# Substitutions in a minibinder against a Petrotoga acetyltransferase

The target was a GCN5-related N-acetyltransferase from Petrotoga.

Target sequence: MGKYFKKVVGEKCFLSPVNPDDFEKYTEWLNDPEISENMMVEDNIISLLKEKDILEKMAKGNDVFFAIVDLETEELIGNCGLHDINRINQSAVLGIFIGNREYLSKGYGTQAIKLLLNYGFNVLNLNNIMLEVFEYNKRAIRSYQKAGFKEIGRRRQAKFFKNNRYDIIFMDILREEFLEIKDGKGAIG

Starting binder: SEALREALEAFLRQAERSGFPAGPVLFLLKMFGLVSDEELIAFLEQQLERARESERERRAARGES

Predicted structure:
């Protein structure tokens, strides 16, 4: 039995359930400032400190996490997922990072995003998937645009980083927009 | 476990005090709830020390000790 399972398969990579054996690799990546500085993650520490059962609440989340894995070599590339999943409104927030630098700027991020969108829209039956991205993260913005995301707004100067203030950019994509892109590649006839 | 909860709270208090970004640490903890408590505690203790180093660096930059 392999380390990974092909949950959603693309041309260059696939999405797999996260394997606990990768804990050290993810730790290495998250300790790397060049990776962690681009991550949009929760940092409301005061609210978390007031929670009596923080560990149990973290375990009860409906978040979906996937390892991004090279289809040919089965090498771990990075991680992606959907959080803040609202089943009533059919919405979620997308996150992704590429930790293995050998895979940067080679289309793996864009493919992983598209695979995750397919999962979110078709398996989870979502209608709207959004994300937040720091203005300085130009590589991610380009990948999101290539996957069909559109900018919908900005929280101006909401990120202070290296003595500069940057916007937090909000982007989203609708199910019908995603399906139109997929139908352009659909069955003949 | 109580030991894991104590380690998490110690890290969170230090991160809040020092302005150390807690988000990446919480992300990893949420994703890897299946690893042993001992591994998670060791990870949190490492992040606690990183947060303490961040505080010392910030204080030194401001002329505090």
């Amino acid at each position: 039995m392999g380390k990974y399972f092909k949950k959603v398969v693309g041309e260059k990579c696939f999405l797999s359930p996260v394997n606990p054996d990768d804990f050290e690799k993810y730790t290495e990546w998250l300790n790397d400032p060049e990776i962690s500085e681009n991550m949009m993650v929760e940092d409301n520490i005061i609210s978390l400190l007031k929670e009596k059962d923080i560990l149990e609440k973290m375990a009860k989340g409906n978040d979906v996490f996937f390892a991004i894995v090279d289809l040919e070599t089965e090498e771990l590339i990075g991680n992606c997922g959907l959080h803040d999943i609202n089943r009533i409104n059919q919405s979620a927030v997308l996150g992704i990072f590429i930790g293995n630098r050998e895979y940067l700027s080679k289309g793996y991020g864009t493919q992983a995003i598209k695979l995750l969108l397919n999962y979110g829209f078709n398996v989870l039956n979502l209608n709207n998937i959004m994300l937040e991205v720091f203005e300085y993260n130009k590589r991610a913005i380009r990948s999101y645009q290539k996957a069909g995301f559109k900018e919908i707004g900005r929280r101006r100067q909401a990120k202070f980083f290296k003595n500069n203030r940057y916007d937090i950019i909000f982007m989203d994509i609708l199910r019908e927009e995603f399906l139109e892109i997929k139908d352009g590649k659909g069955a003949i006839g | 476990s109580e030991a894991l909860r104590e380690a998490l709270e110690a890290f969170l208090r230090q991160a809040e005090r020092s302005g150390f970004p807690a988000g990446p640490v919480l992300f990893l903890l949420k994703m890897f709830g299946l690893v042993s408590d001992e591994e998670l505690i060791a990870f949190l203790e490492q992040q606690l020390e990183r947060a303490r180093e961040s505080e010392r660096e910030r204080r030194a930059a401001r002329g505090e000790s």

Nothing was measured in the lab: every structure and every outcome was a computed prediction.

Variant 1. When L28N/E39L was introduced, the predicted complex was about as tight as with the template (the best design so far, here the starting binder). Binder L28, on helix 2, had rested against target F23, Y26, T27 and L30, while E39, on helix 3, had only grazed target F23. The variant could not be placed reliably, so it was unclear why a polar asparagine was tolerated at so hydrophobic a site. Neither substitution was kept.

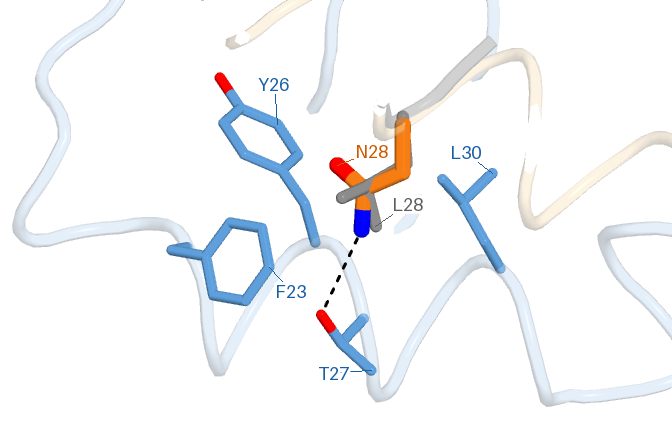
Binder L28N near target F23, Y26, T27 and L30, with the old side chain gray, the new one orange and target residues blue. These views use one predicted model apiece and draw its polar contacts as dashes; only those that persist from model to model count as bonds in the text.

Variant 2. With L12Y/F27L/F43N applied, binding was predicted to go down. Each binder helix had a hydrophobic contact altered: L12 had met target I45 and L49, F27 target M39, F65 and F97, and F43 target F23 and T27. The new arrangement was uncertain. Losing two aromatic rings may have reduced packing, but the bulkier tyrosine could also have contributed.

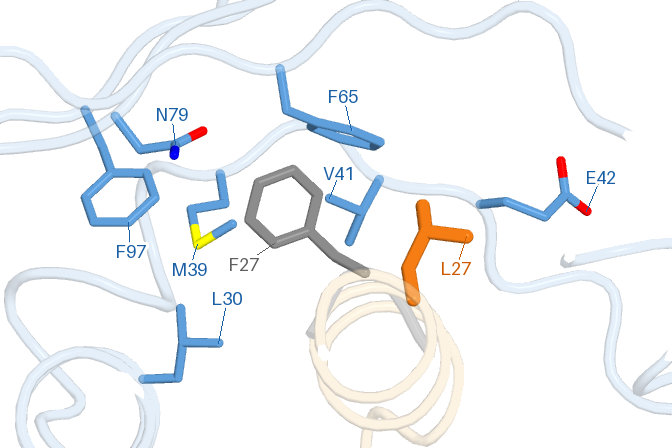
Binder F27L, laid onto the template's pose, near target M39, V41, F65 and F97.

Variant 3. Predicted binding after F27E/L28F was on par with that of the template, which was retained. These helix 2 neighbors had faced aromatic patches, F27 at target F65 and F97, and L28 at target F23 and Y26. A larger ring at position 28 might have offset the cost of a charge at 27, but there was no dependable structure to support that idea.

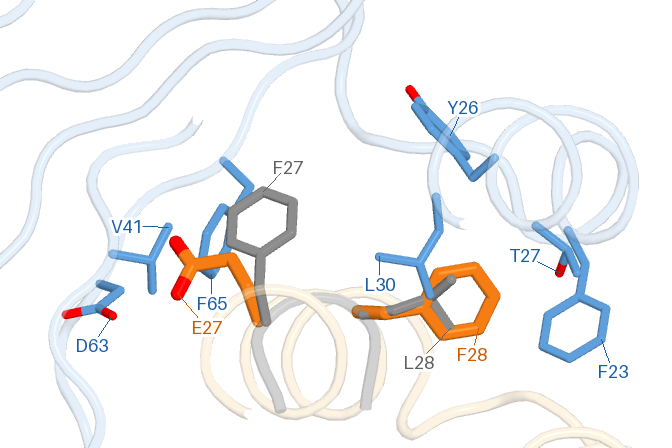
Binder L28F and F27E with target F23, Y26, L30, V41 and F65.

Variant 4. When R5L/E39R was introduced, the modelled complex was tighter. On helix 1, binder R5 gave up a salt bridge to target E56, and the new leucine lay against target L55. On helix 3, R39 packed against target F23 and formed a salt bridge with target E24. Reversing the charge beside that glutamate plausibly helped, although neither substitution was tested alone. This variant became the template.

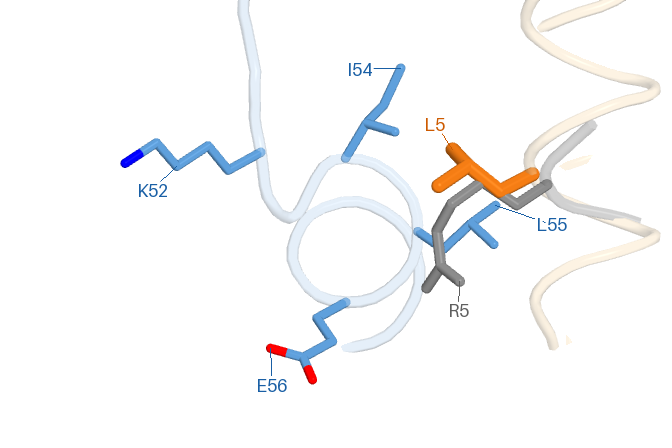
Binder R5L beside target K52, I54, L55 and E56.

Variant 5. Applying E16R/A22T/F27S lowered predicted binding. Binder E16, on helix 1, and A22, on helix 2, had both touched target I45, while F27 had nestled among target M39, V41, F65 and F97. A small, polar serine would probably cover that patch poorly, but the variant's placement was unresolved and the changes around target I45 could also have mattered.

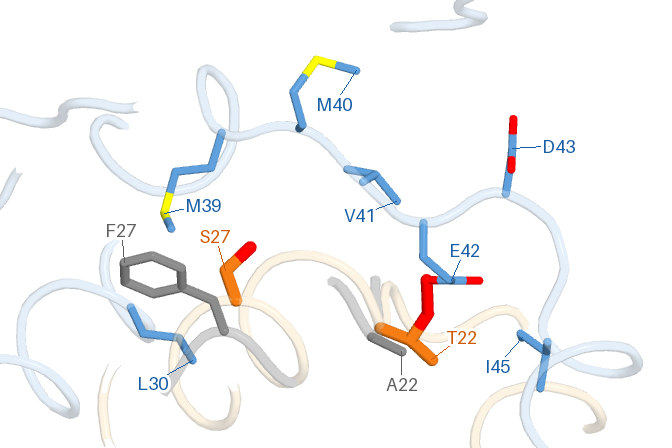
Binder F27S and A22T with target M39, V41, D43 and I45.

Variant 6. Computed binding after L4F/L8E/F32L was worse than the template's. On helix 1, binder L4 had contacted target L55, and L8 target I54 and L55. Binder F32, in the loop after helix 2, had spanned target V18, P20, F23 and Y26. No trustworthy pose emerged, leaving a charge against nonpolar residues and a smaller loop side chain as possible causes.

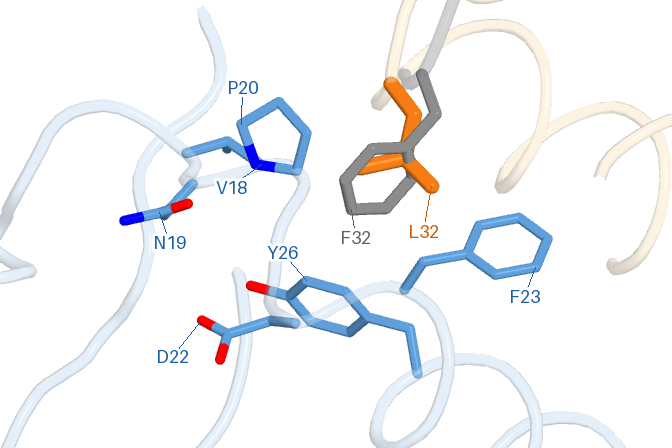
Binder F32L among target V18, P20, F23 and Y26.

Variant 7. When L8K/A15F/L28V was introduced, the predicted complex was weaker. Binder L8, beside target I54 and L55, again took a charge, this time positive. Binder A15, which had just reached target I45, became much larger, and L28 became shorter and less favorable for a helix. The new contacts were uncertain, but together with variant 6 the result suggested that position 8 suited a nonpolar residue.

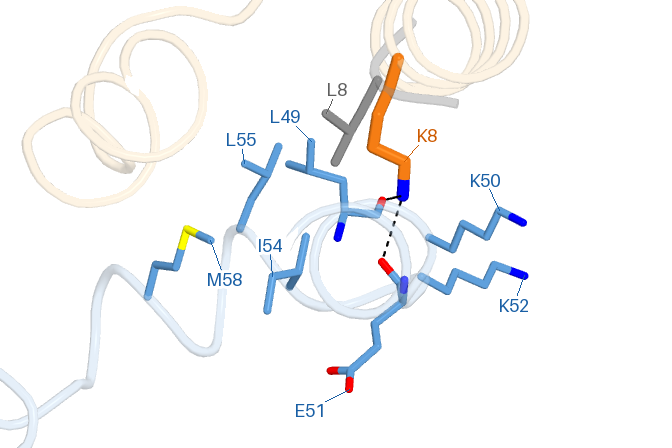
Binder L8K near target I54, L55 and M58.

Variant 8. With E9Y applied, predicted binding stayed about flat. Binder E9, on helix 1, had only brushed target L49. The tyrosine lay against target L49 and I54 and hydrogen-bonded to the backbone of target E51, while the backbone of binder A22 gained a hydrogen bond to target D43. The contacts did not explain the lack of benefit, and E9Y was not carried forward.

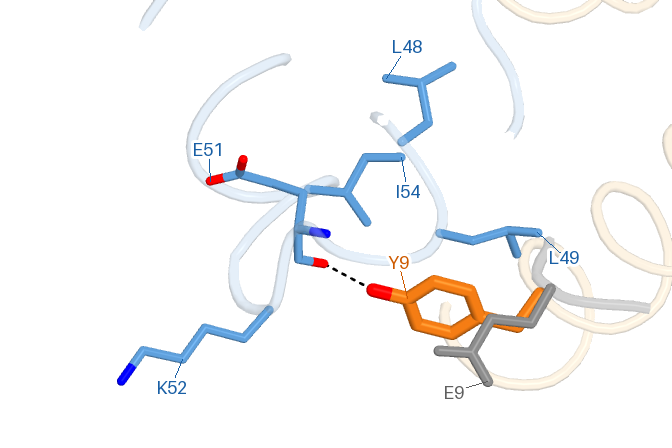
Binder E9Y alongside target L49, E51 and I54.

Variant 9. Binding after L4F/M31Q was predicted to fall short of the template's. Binder L4 had leaned on target L55, and M31, at the end of helix 2, had reached target V18, Y26 and F65. Glutamine is close to methionine in length, but its polar amide may have suited this hydrophobic site poorly. The pose was unreliable, and L4F, also present in variant 6, could equally have been responsible.

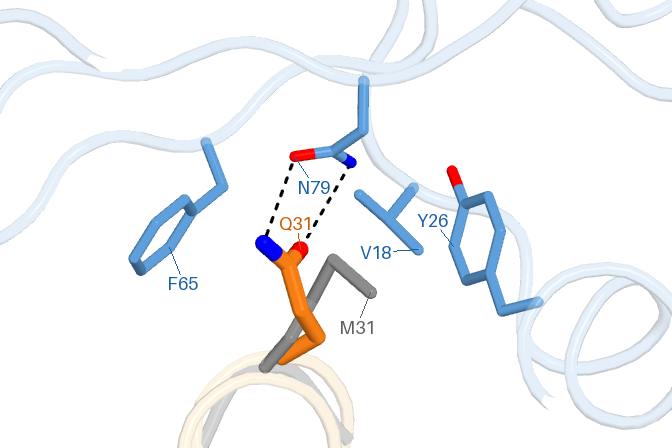
Binder M31Q among target V18, Y26, F65 and N79.

Variant 10. When E16F/F27V/F32I was introduced, the computed complex was far weaker. Binder E16 had adjoined target I45, F27 the patch around target F65 and F97, and F32 the patch around target F23 and Y26. Smaller, branched side chains may have filled neither site as well as the rings had, though the variant could not be positioned well enough to tell.

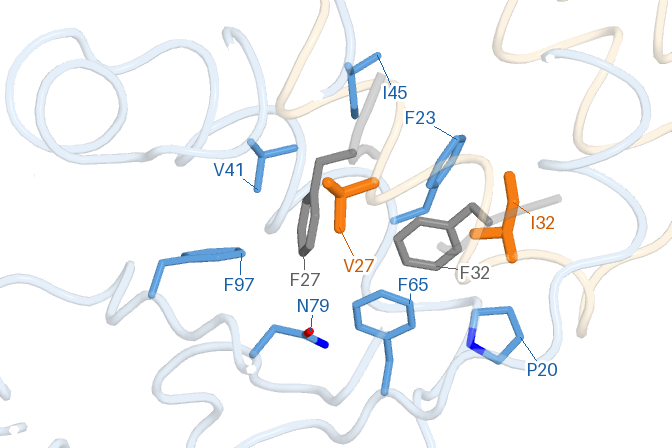
Binder F27V and F32I with target P20, F23, V41, F65 and F97.

Variant 11. Applying L4D/F43D sent predicted binding sharply down. Binder L4 had covered target L55, and F43, on helix 3, had covered target F23 and T27. Aspartate is short, costly to remove from water and a poor helix former, so either substitution could have disturbed the interface or the fold. The bound geometry remained in doubt.

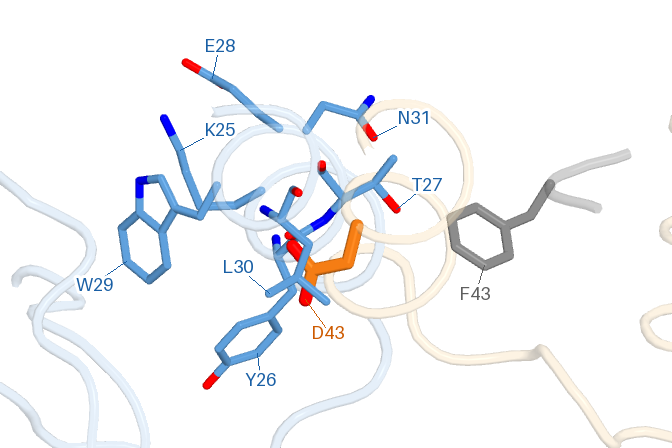
Binder F43D, laid onto the template's pose, near target Y26, T27, L30 and N31.

Variant 12. Predicted binding after L26I/F27M/L34D was far better than the template's. Binder I26 kept the contact with target L48, M27 retained target M39, V41 and F97 but not F65, and D34, in the loop, lightly touched target P20. Elsewhere, binder L12, V25 and M31 gained target L48, L30 and N79, respectively. Binder P24 lost target S36, L28 lost target T27, and K30 lost its salt bridge to target D63. Flexible methionine may have let helix 2 settle differently, but the credit could not be divided. All three substitutions entered the template.

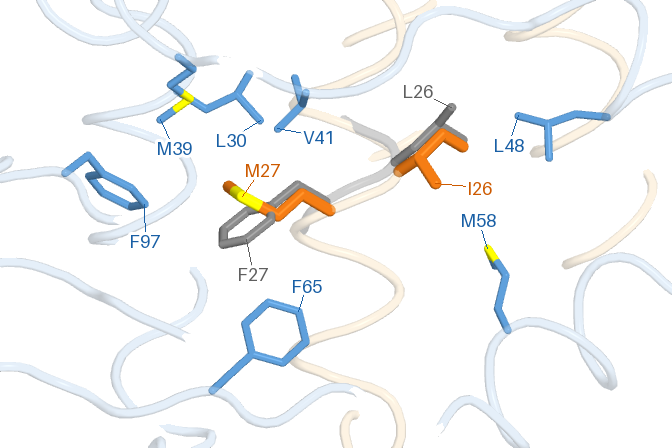
Binder F27M and L26I with target M39, V41, L48, F65 and F97.

Variant 13. When L28A/F43M/R58V was introduced, the modelled complex was weaker. The binder shifted: A28 met target F23 instead of Y26 and L30, and M43 met target P20 and F23 instead of F23 and T27. Binder position 58 made no lasting contact before or after. Other contacts were reshuffled, with binder M27 gaining target L30 and R13 losing target L49. The original side chains at 28 and 43 may have helped hold the binder in place.

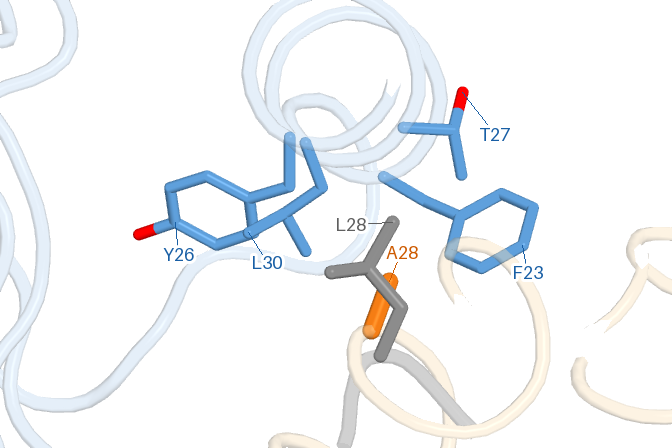
Binder L28A facing target F23, Y26, T27 and L30.

Variant 14. With R50G applied, predicted binding dropped steeply. Binder R50, on helix 3, had both hydrogen-bonded to and packed against target N31, and glycine did neither. Binder V25 also lost target L30, and a new backbone hydrogen bond between binder G23 and target E42 did not compensate. This single substitution showed that position 50 mattered, probably through its contact, although glycine may also have loosened the helix.

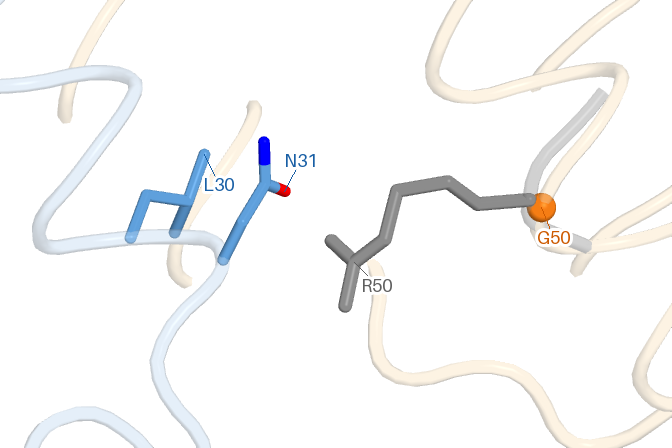
Binder R50G next to target L30 and N31.

Variant 15. Computed binding after R13K/F20V/F32S was far worse than the template's. Binder K13 preserved the contact with target L49, and V20 skimmed target I45 as F20 had. Binder S32, however, kept only target F23 and lost V18, P20 and Y26. That loss of hydrophobic packing was the likeliest cause, consistent with variants 6 and 10, though it was not isolated.

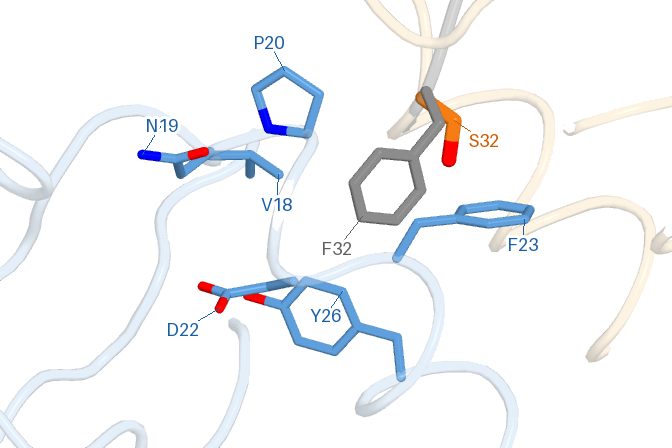
Binder F32S near target V18, P20, F23 and Y26.

Variant 16. When M31T/R39Q/R50L was introduced, the predicted complex was much weaker. Binder T31 touched target V18 in place of Y26, F65 and N79. Binder Q39 lay against target F23 but lacked arginine's salt bridge to target E24 and hydrogen bond to the target P20 backbone. Binder L50 scarcely reached target N31, and its side chain could not hydrogen-bond. All three losses may have contributed.

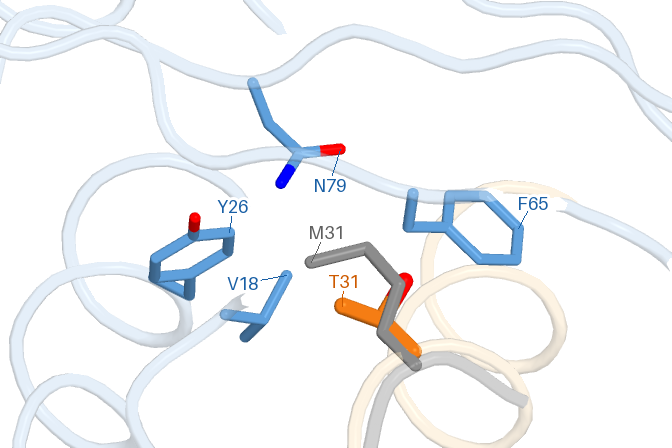
Binder M31T with target V18, Y26, F65 and N79.

Variant 17. Applying L40K raised predicted binding. Binder L40, on helix 3, had packed against target F23, which the lysine hardly reached. In the binder's loop, F32 gained target D22 and V35 gained target F23, while on helix 2, M27 lost target M39 and F97. These mixed changes did not clearly explain the gain. A positive charge may have suited the acidic stretch of target D21, D22 and E24, though no new salt bridge appeared. L40K joined the template.

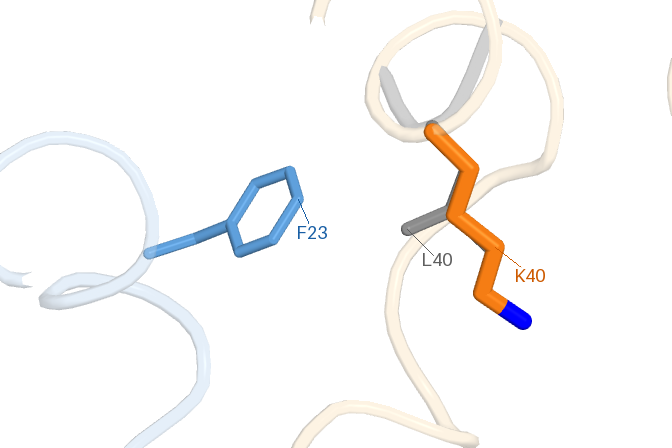
Binder L40K beside target F23.

Variant 18. Binding after L12A/M27S/F32G was predicted to be far below the template's. Binder A12 kept target L49 but lost I45 and L48. Binder S27 traded packing against target V41 and F65 for glancing contact with target M39 and V41, and G32 held none of phenylalanine's contacts. Binder L8, R13 and E16 also lost target I54, L49 and I45, respectively. Despite some new contacts on helix 2, the smaller side chains probably removed too much hydrophobic surface.

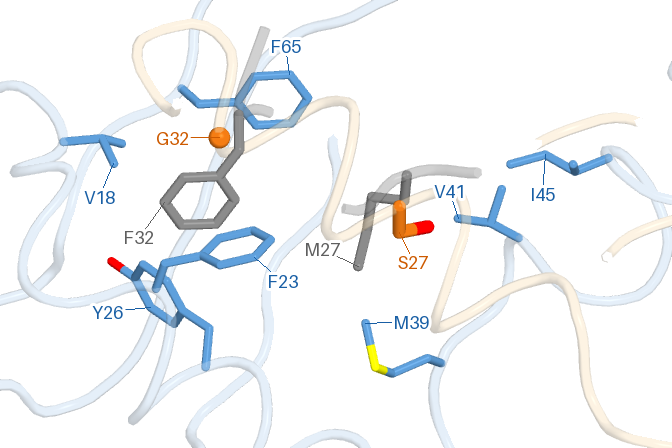
Binder F32G and M27S with target V18, F23, Y26, M39, V41 and F65.

The best design was variant 17, which carried R5L/L26I/F27M/L34D/E39R/L40K and was predicted to bind far better than the starting binder, with a confidently modelled interface.

Final sequence: SEALLEALEAFLRQAERSGFPAGPVIMLLKMFGDVSDERKIAFLEQQLERARESERERRAARGES

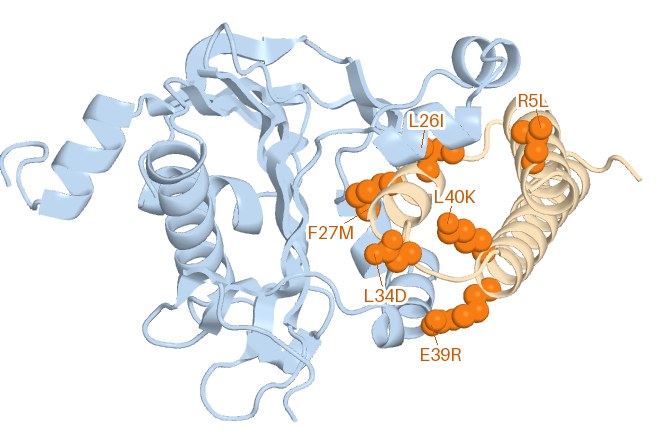
The whole final complex, with the target pale blue, the binder pale orange and side chains that differ from the start as orange spheres.

Overall, the predictions favored a broad hydrophobic face supported by long polar side chains. On binder helix 1, leucines at 4, 5, 8 and 12 covered target I45, L48, L49, I54 and L55. On helix 2 and the following loop, binder P24, I26, M27, L28, M31 and F32 supplied the central packing. Methionine at 31 and phenylalanine at 32, both against target V18 and Y26, appeared worth preserving: every variant replacing either had weaker predicted binding, though always alongside other substitutions. Positions 27 and 28 were less clear-cut, with methionine and leucine in the best design but a polar residue tolerated once at each.

On binder helix 3, the predictions favored phenylalanine at 43 against target F23 and T27, arginine at 39 to pair with target E24, lysine over leucine at 40, and arginine at 50 to hydrogen-bond with target N31. Only the last two preferences rested on single substitutions. The predictions disfavored variants that put a charge at binder position 4 or 8, shrank the side chain at 32 or 43, or replaced R50, and extra contacts such as those of E9Y did not by themselves mean tighter predicted binding.